The site on this NTF2 domain-containing protein poses a mixed chemical problem. Helices present aliphatic and aromatic side chains beside polar ones, while a neighbouring loop and strand offer serine hydroxyls and exposed backbone. A binder has to fit the nonpolar surface and also replace the hydrogen bonds that the polar groups otherwise make with water.

Target sequence: MDPDQVAKAFVEHYYTTFDANRTGLANLYQEGSMLTFEGQKIQGSQSIVAKLTSLPFAQCQHSITTVDCQPSGPAGGMLVFVSGNLQLAGEQHALKFSQMFHLMPTPSGSFYVLNDIFRLNYA

Starting nanobody (VHH): EVQLVESGGGLVQPGGSLRLSCAASGFSIGLYSMSWVRQAPGKGLEWIGRIYLFGPPDYNPSLKSLVTISRDNSKNTLYLQMNSLRAEDTATYYCARSEVGYDEFDYWGQGTTVTVSS

Backbone model:
Amino acid sequence: MDPDQVAKAFVEHYYTTFDANRTGLANLYQEGSMLTFEGQKIQGSQSIVAKLTSLPFAQCQHSITTVDCQPSGPAGGMLVFVSGNLQLAGEQHALKFSQMFHLMPTPSGSFYVLNDIFRLNYA
Amino acid sequence: EVQLVESGGGLVQPGGSLRLSCAASGFSIGLYSMSWVRQAPGKGLEWIGRIYLFGPPDYNPSLKSLVTISRDNSKNTLYLQMNSLRAEDTATYYCARSEVGYDEFDYWGQGTTVTVSS
Repeated sequence: MDPDQVAKAFVEHYYTTFDANRTGLANLYQEGSMLTFEGQKIQGSQSIVAKLTSLPFAQCQHSITTVDCQPSGPAGGMLVFVSGNLQLAGEQHALKFSQMFHLMPTPSGSFYVLNDIFRLNYA
Repeated sequence: EVQLVESGGGLVQPGGSLRLSCAASGFSIGLYSMSWVRQAPGKGLEWIGRIYLFGPPDYNPSLKSLVTISRDNSKNTLYLQMNSLRAEDTATYYCARSEVGYDEFDYWGQGTTVTVSS
């Protein structure tokens, strides 16, 4: 399976879901998953989704600029690095962001997010 | 050419187990949403469940405890594990593909028949 195709599909799914209804992201994370959001570390699917739904991003739109992907070793994992712009409702200028996902295979033959790092790029 | 070919059906005793396979060709099975659907004789179609690229499978709530959907992307094959089979599970079982973000199926297999009988 082509890693670039998986990464493209993941990025489209993730940000479409985030912008439409971020509670729908719960199924992508597991109890072993970790999110680092602007330096704050959060572990577990419930805590991660609670963090994401608490963000002051009531209406937002991600526009993706770049997506890079690499296999992350012999266990079938994939690193996905994303850069783009985040437009918040009521804001004149979009925020630049970077985000890294570490996708791991599930026993059923799908993928989930093991690690997630989000950073706003102020410069 | 996209093809889906189900196999593994047959006669099984009540309480038994059976694993169905759906061999895909012409596309990478891991890049699509895949479903199992069944049709008992004289009845309409019943959706069993769906596996996605990301996250866990979804199941028909009435069947959730009896079935498990998985796939082996290296073999381009979808599976349906069925346990504790009952006479009402007698049906033709189909696998089906849907495009990402769509509920409707664009390709179907020919089906494999499971008969649960003593």

All structures and binding outcomes here are computational estimates, and none has been measured. Residues are numbered sequentially along each chain, not by an antibody scheme.

At the start, the binder's CDR2 lies against target S108, S110 and F111 and reaches onto the helices. CDR1 meets the target's N-terminal end, and framework residues S70, R71 and N73 add contacts around target M1, S108 and G109. Each design is compared with the baseline, the best design up to that point.

## Design 1: L53P

Binder L53, in CDR2, makes a backbone-to-backbone hydrogen bond with target F111. With proline here the modelled interaction gets stronger, and L53P enters the baseline. The same bond persists, so the contacts don't explain the gain. Proline may help by restricting the loop to a shape that already fits.

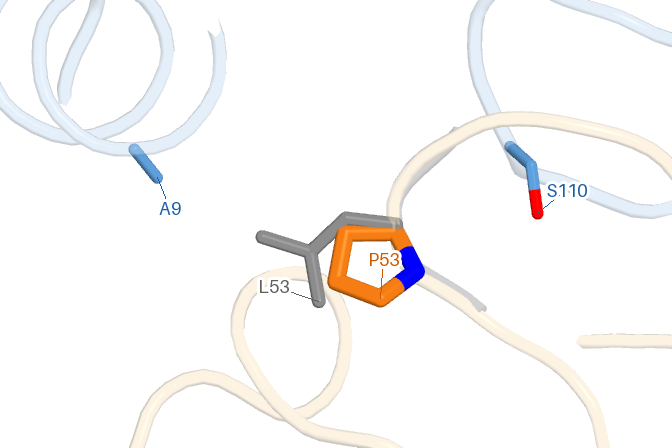
L53P near target A9 and S110, with the old side chain gray, the new one orange and target residues blue. In every panel, a dashed line is a polar contact in that particular model; only those that persist from model to model count as bonds in the text.

## Design 2: I29L/Y52W/G55E

Binder I29 has no consistent contact, Y52 hydrogen-bonds through its backbone to target S110, and G55 pairs its backbone with that of target F111. The combination brings a large predicted loss and is dropped. The binder can no longer be placed reliably on the target, and this design alone cannot say which change is responsible.

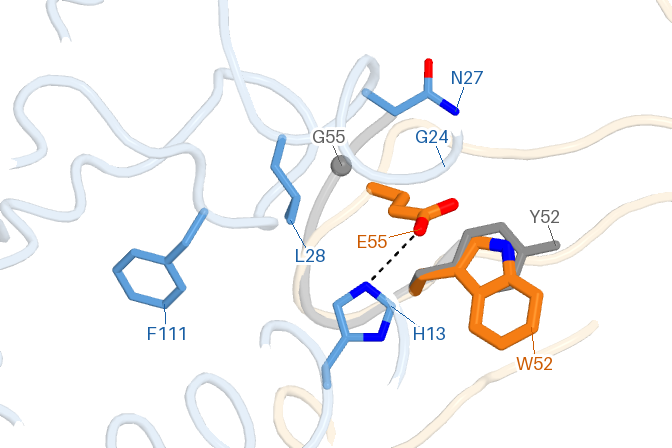
G55E and Y52W with target H13, G24, N27, L28 and F111.

## Design 3: G55E

Here glutamate alone replaces the glycine that bonds to the backbone of target F111. The design is predicted to bind much more weakly, so glycine stays. E55 hydrogen-bonds to target H13, rests against N27 and makes a backbone bond to S110, but its link to F111 is gone. That pairing probably needs a conformation or a close approach that glycine allows most easily.

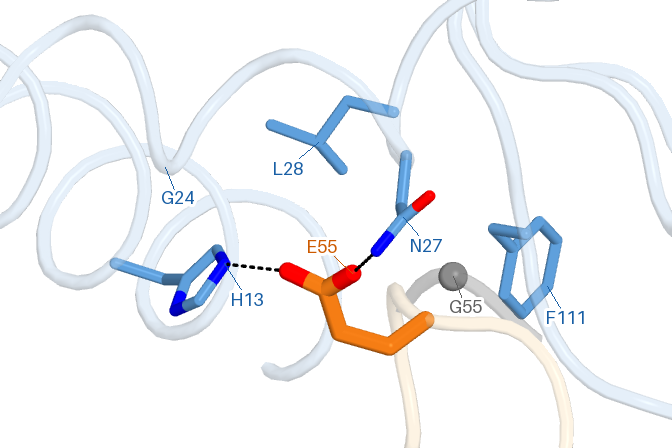
G55E among target H13, G24, N27, L28 and F111.

## Design 4: I51N

Binder I51 sits against target S108. Exchanging it for the similarly sized but polar asparagine makes the modelled interaction far weaker, and the baseline stands. N51 only grazes target S108 and S110, although binder G55 gains a backbone bond to S110. In this loop, asparagine seems to give up packing without finding a partner for its amide.

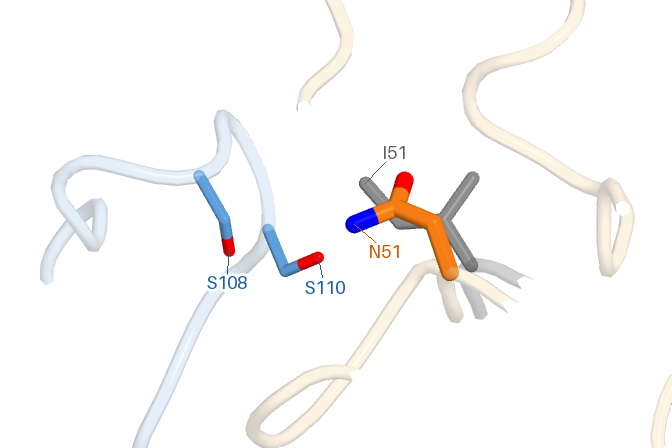
I51N beside target S108 and S110.

## Design 5: L31H/I51N/Y52G

Binder L31 touches target M1, Q5 and V6, I51 touches S108, and the Y52 backbone bonds to S110. Together the changes give a predicted gain, and all three are carried forward.

H31 now lies against target Q5 and A9, G52 keeps the backbone bond, and binder V100 in CDR3 reaches target H13. N51 this time hydrogen-bonds to target S110. Removing the neighbouring tyrosine may let the loop bring the amide into position, though no single change can take the credit.

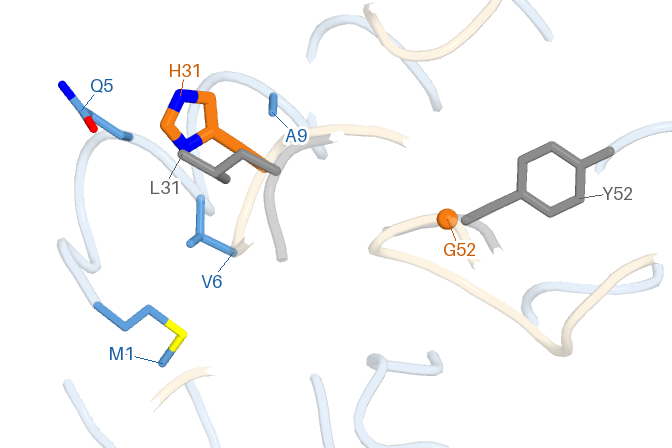
L31H and Y52G with target M1, Q5, V6 and A9.

## Design 6: G55E

In the altered loop, binder G55 still pairs with the backbone of target F111. Glutamate is predicted to bind more weakly than this baseline too, and is not kept. E55 again trades that pairing for a backbone bond to target S110, which a new hydrogen bond from binder H31 to target Q5 apparently cannot offset.

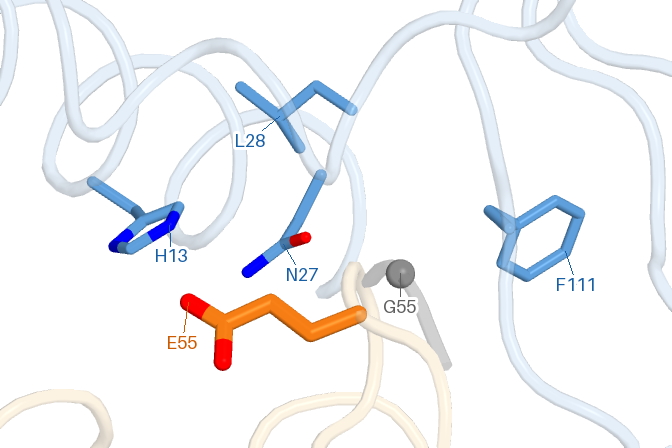
G55E with target H13, N27, L28 and F111.

## Design 7: P56L

Binder P56 rests on target N27. Leucine produces a large predicted loss, so proline remains. The nanobody docks differently, with L56 against target F37 and E38, outside the original site. The proline ring probably helps hold the CDR2 turn in shape, which a flexible leucine would do less well.

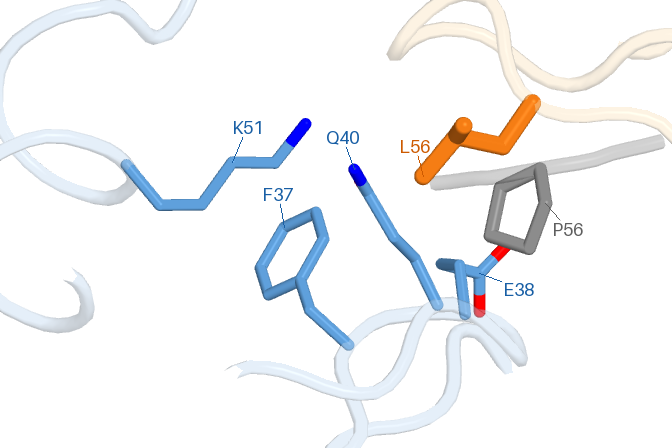
P56L near target F37, E38, Q40 and K51, with the old binder laid onto the new pose.

## Design 8: F54T

The ring of binder F54 nestles among target V6, A9, F10, H13 and F111. With threonine the modelled interaction becomes much weaker, and the change is discarded. No dependable binding arrangement emerges. A short, partly polar side chain presumably leaves this largely hydrophobic pocket unfilled.

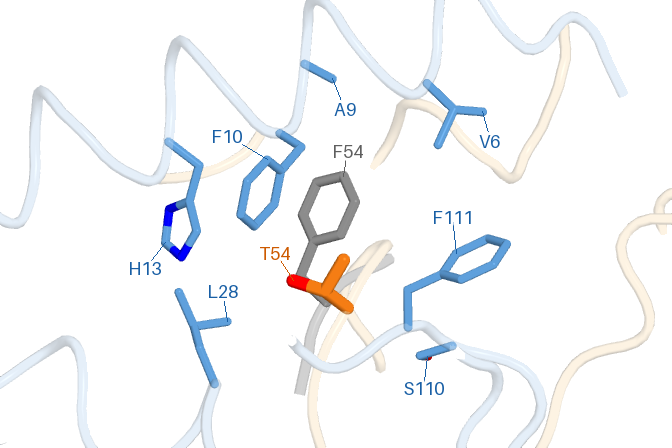
F54T laid onto the earlier design's pose, among target V6, A9, F10, H13 and F111.

## Design 9: G30I

Binder G30, in CDR1, only brushes target V6. The isoleucine variant is predicted to bind more tightly and becomes the baseline. I30 makes a proper contact with V6, and burying these branched hydrocarbons together is the likely benefit. The gain comes even though binder H31 loses target Q5, binder F54 loses V6 and binder V100 loses H13.

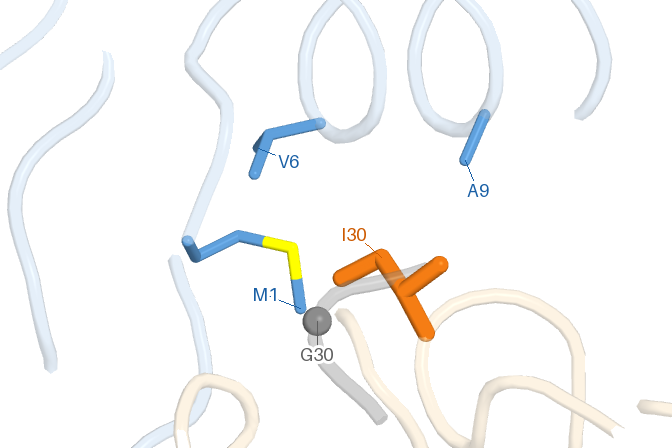
G30I beside target M1, V6 and A9.

## Design 10: P53M

Binder P53 meets the target through its backbone bond with F111. Methionine brings a large predicted loss and is set aside. Yet M53 keeps that bond and adds contact with target M1, V6 and F111. Meanwhile binder I30 shifts from target V6 to Q5, and binder F54 regains V6. Methionine may crowd out I30, and since proline also outperforms leucine, loop rigidity plausibly matters more here than extra contact.

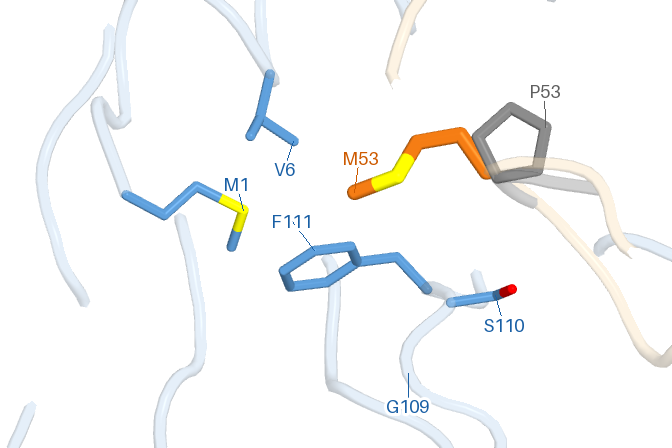
P53M with target M1, V6, G109, S110 and F111.

## Design 11: F54L

Binder F54 now touches target A9, F10, H13 and F111, and leucine offers a nonaromatic hydrophobe in its place. Predicted binding is far weaker, and phenylalanine stays. As with threonine, the binder finds no reliable placement. Hydrophobicity alone seems insufficient, and the pocket probably needs the reach and flat face of the ring.

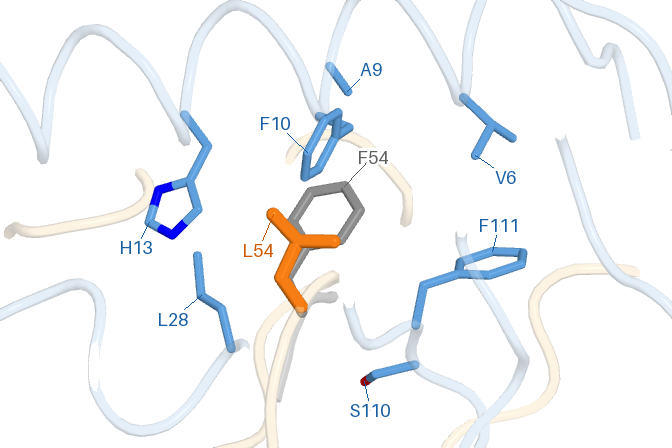
F54L among target V6, A9, F10, H13 and F111.

## Design 12: G55F

This change puts an aromatic ring on binder G55, the backbone partner of target F111. The modelled interaction weakens, leaving the baseline as it is. F55 leans on target N27 and, like glutamate, swaps F111 for a backbone bond to S110. Binder N51 switches from target S110 to the S108 backbone, binder F54 gains target L28, and binder N73 loses target M1. Making room for a side chain appears to displace the loop.

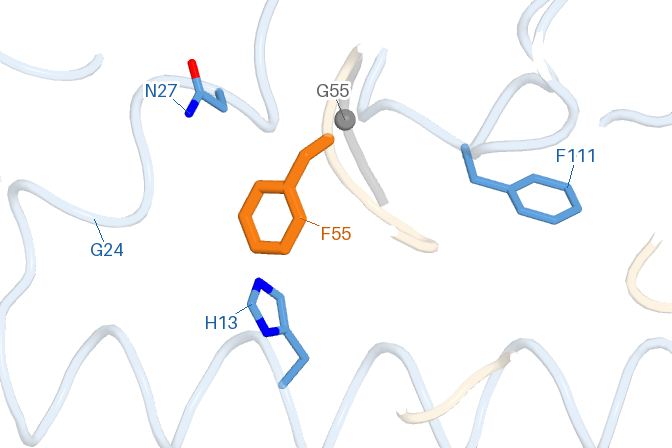
G55F near target H13, G24, N27 and F111.

## Design 13: G52L/F54V/P57N

Binder G52 bonds through its backbone to target S110, F54 fills the pocket, and P57 lies on target S108. The result is a large predicted loss, and none of the changes is kept. The complex is too uncertain to assign contacts. Losing the ring could be enough, given the other changes at position 54, but the effects are not separated.

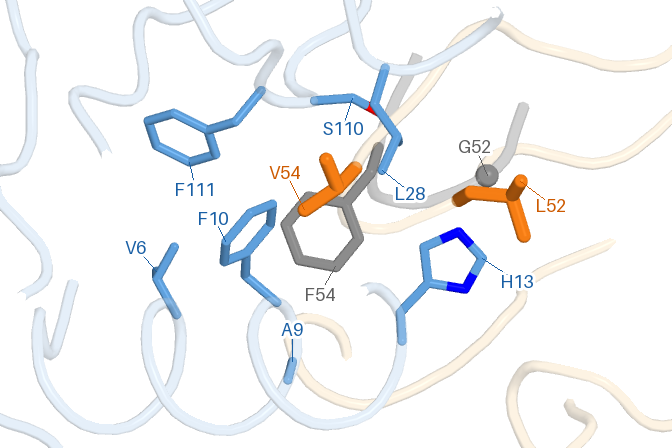
F54V and G52L with target A9, F10, H13, S110 and F111.

## Design 14: G55P

Proline, the most constrained residue, replaces binder G55 at its backbone pairing with target F111. This design is predicted to bind far more weakly and is dropped. It has no well-defined position on the target. Proline lacks an amide hydrogen and cannot adopt many of glycine's backbone angles, and either limitation could break the pairing.

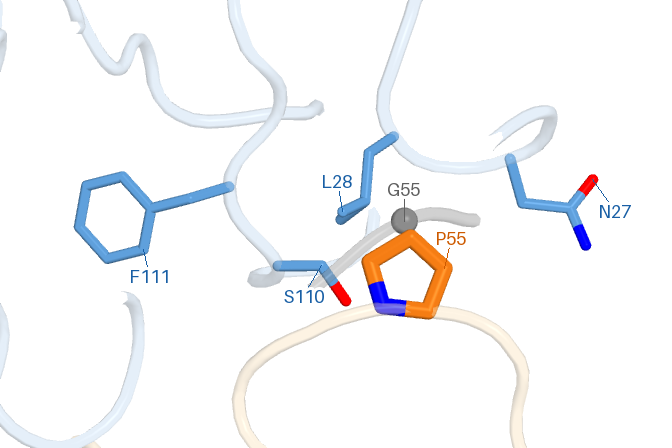
G55P with target N27, L28, S110 and F111.

## Design 15: S28L

Binder S28, in CDR1, makes only glancing contact with target M1. Leucine leaves predicted binding essentially unchanged, so the baseline keeps serine. The new side chain merely skims target Q5, and probably sits too far out to bury useful surface.

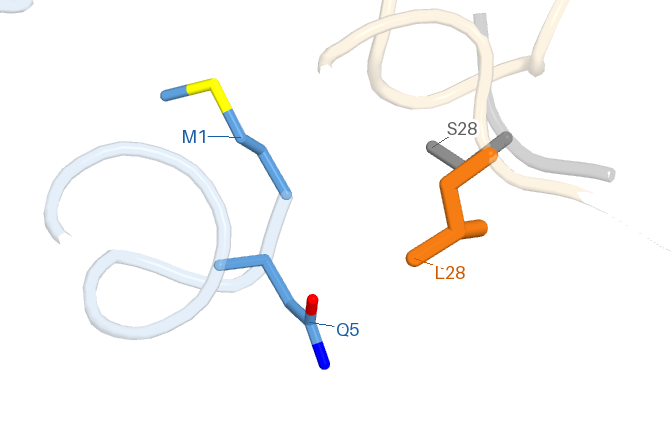
S28L near target M1 and Q5.

## Design 16: N51I

Binder N51 hydrogen-bonds to target S110, and this change restores the starting isoleucine. The modelled interaction gets much weaker, so asparagine is retained. I51 returns to target S108, and the S110 bond is lost. The preference is the reverse of that in design 4, suggesting that asparagine pays only when its surroundings, perhaps G52 especially, let it make that bond.

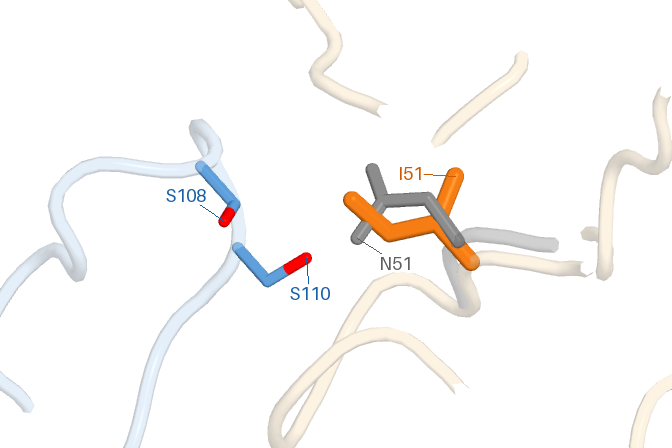
N51I beside target S108 and S110.

## The overall best design

Design 9 is the best, carrying G30I/L31H/I51N/Y52G/L53P. It is predicted to bind far more tightly than the starting nanobody, and its interface is modelled with confidence.

Final sequence: EVQLVESGGGLVQPGGSLRLSCAASGFSIIHYSMSWVRQAPGKGLEWIGRNGPFGPPDYNPSLKSLVTISRDNSKNTLYLQMNSLRAEDTATYYCARSEVGYDEFDYWGQGTTVTVSS

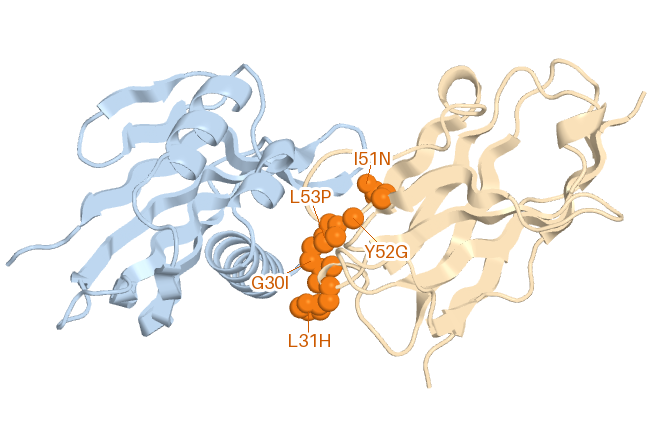
The whole final complex, with the target pale blue, the binder pale orange and side chains that differ from the start as orange spheres.

## What this target wants

The predictions favor a CDR2 that seats phenylalanine at binder position 54 among target A9, F10, H13 and F111, flanked by proline at 53 and glycine at 55, both paired with the F111 backbone. They also favor binder P56 against target N27 and a hydrophobic side chain such as isoleucine at binder position 30 against target V6. Asparagine at 51, bonded to target S110, is preferred in the company of binder H31 and G52, whose individual contributions are unresolved. Binder P57 and framework S70, R71, N73 and S74 complete the interface around target M1, S108 and G109, though none is tested alone.

The changes to avoid, by these predictions, are smaller nonaromatic residues at 54, replacing glycine at 55, flexible side chains in place of P53 or P56, and an asparagine at 51 that cannot reach its partner. Added side-chain contact does not appear to compensate for disturbing the backbone fit of this loop.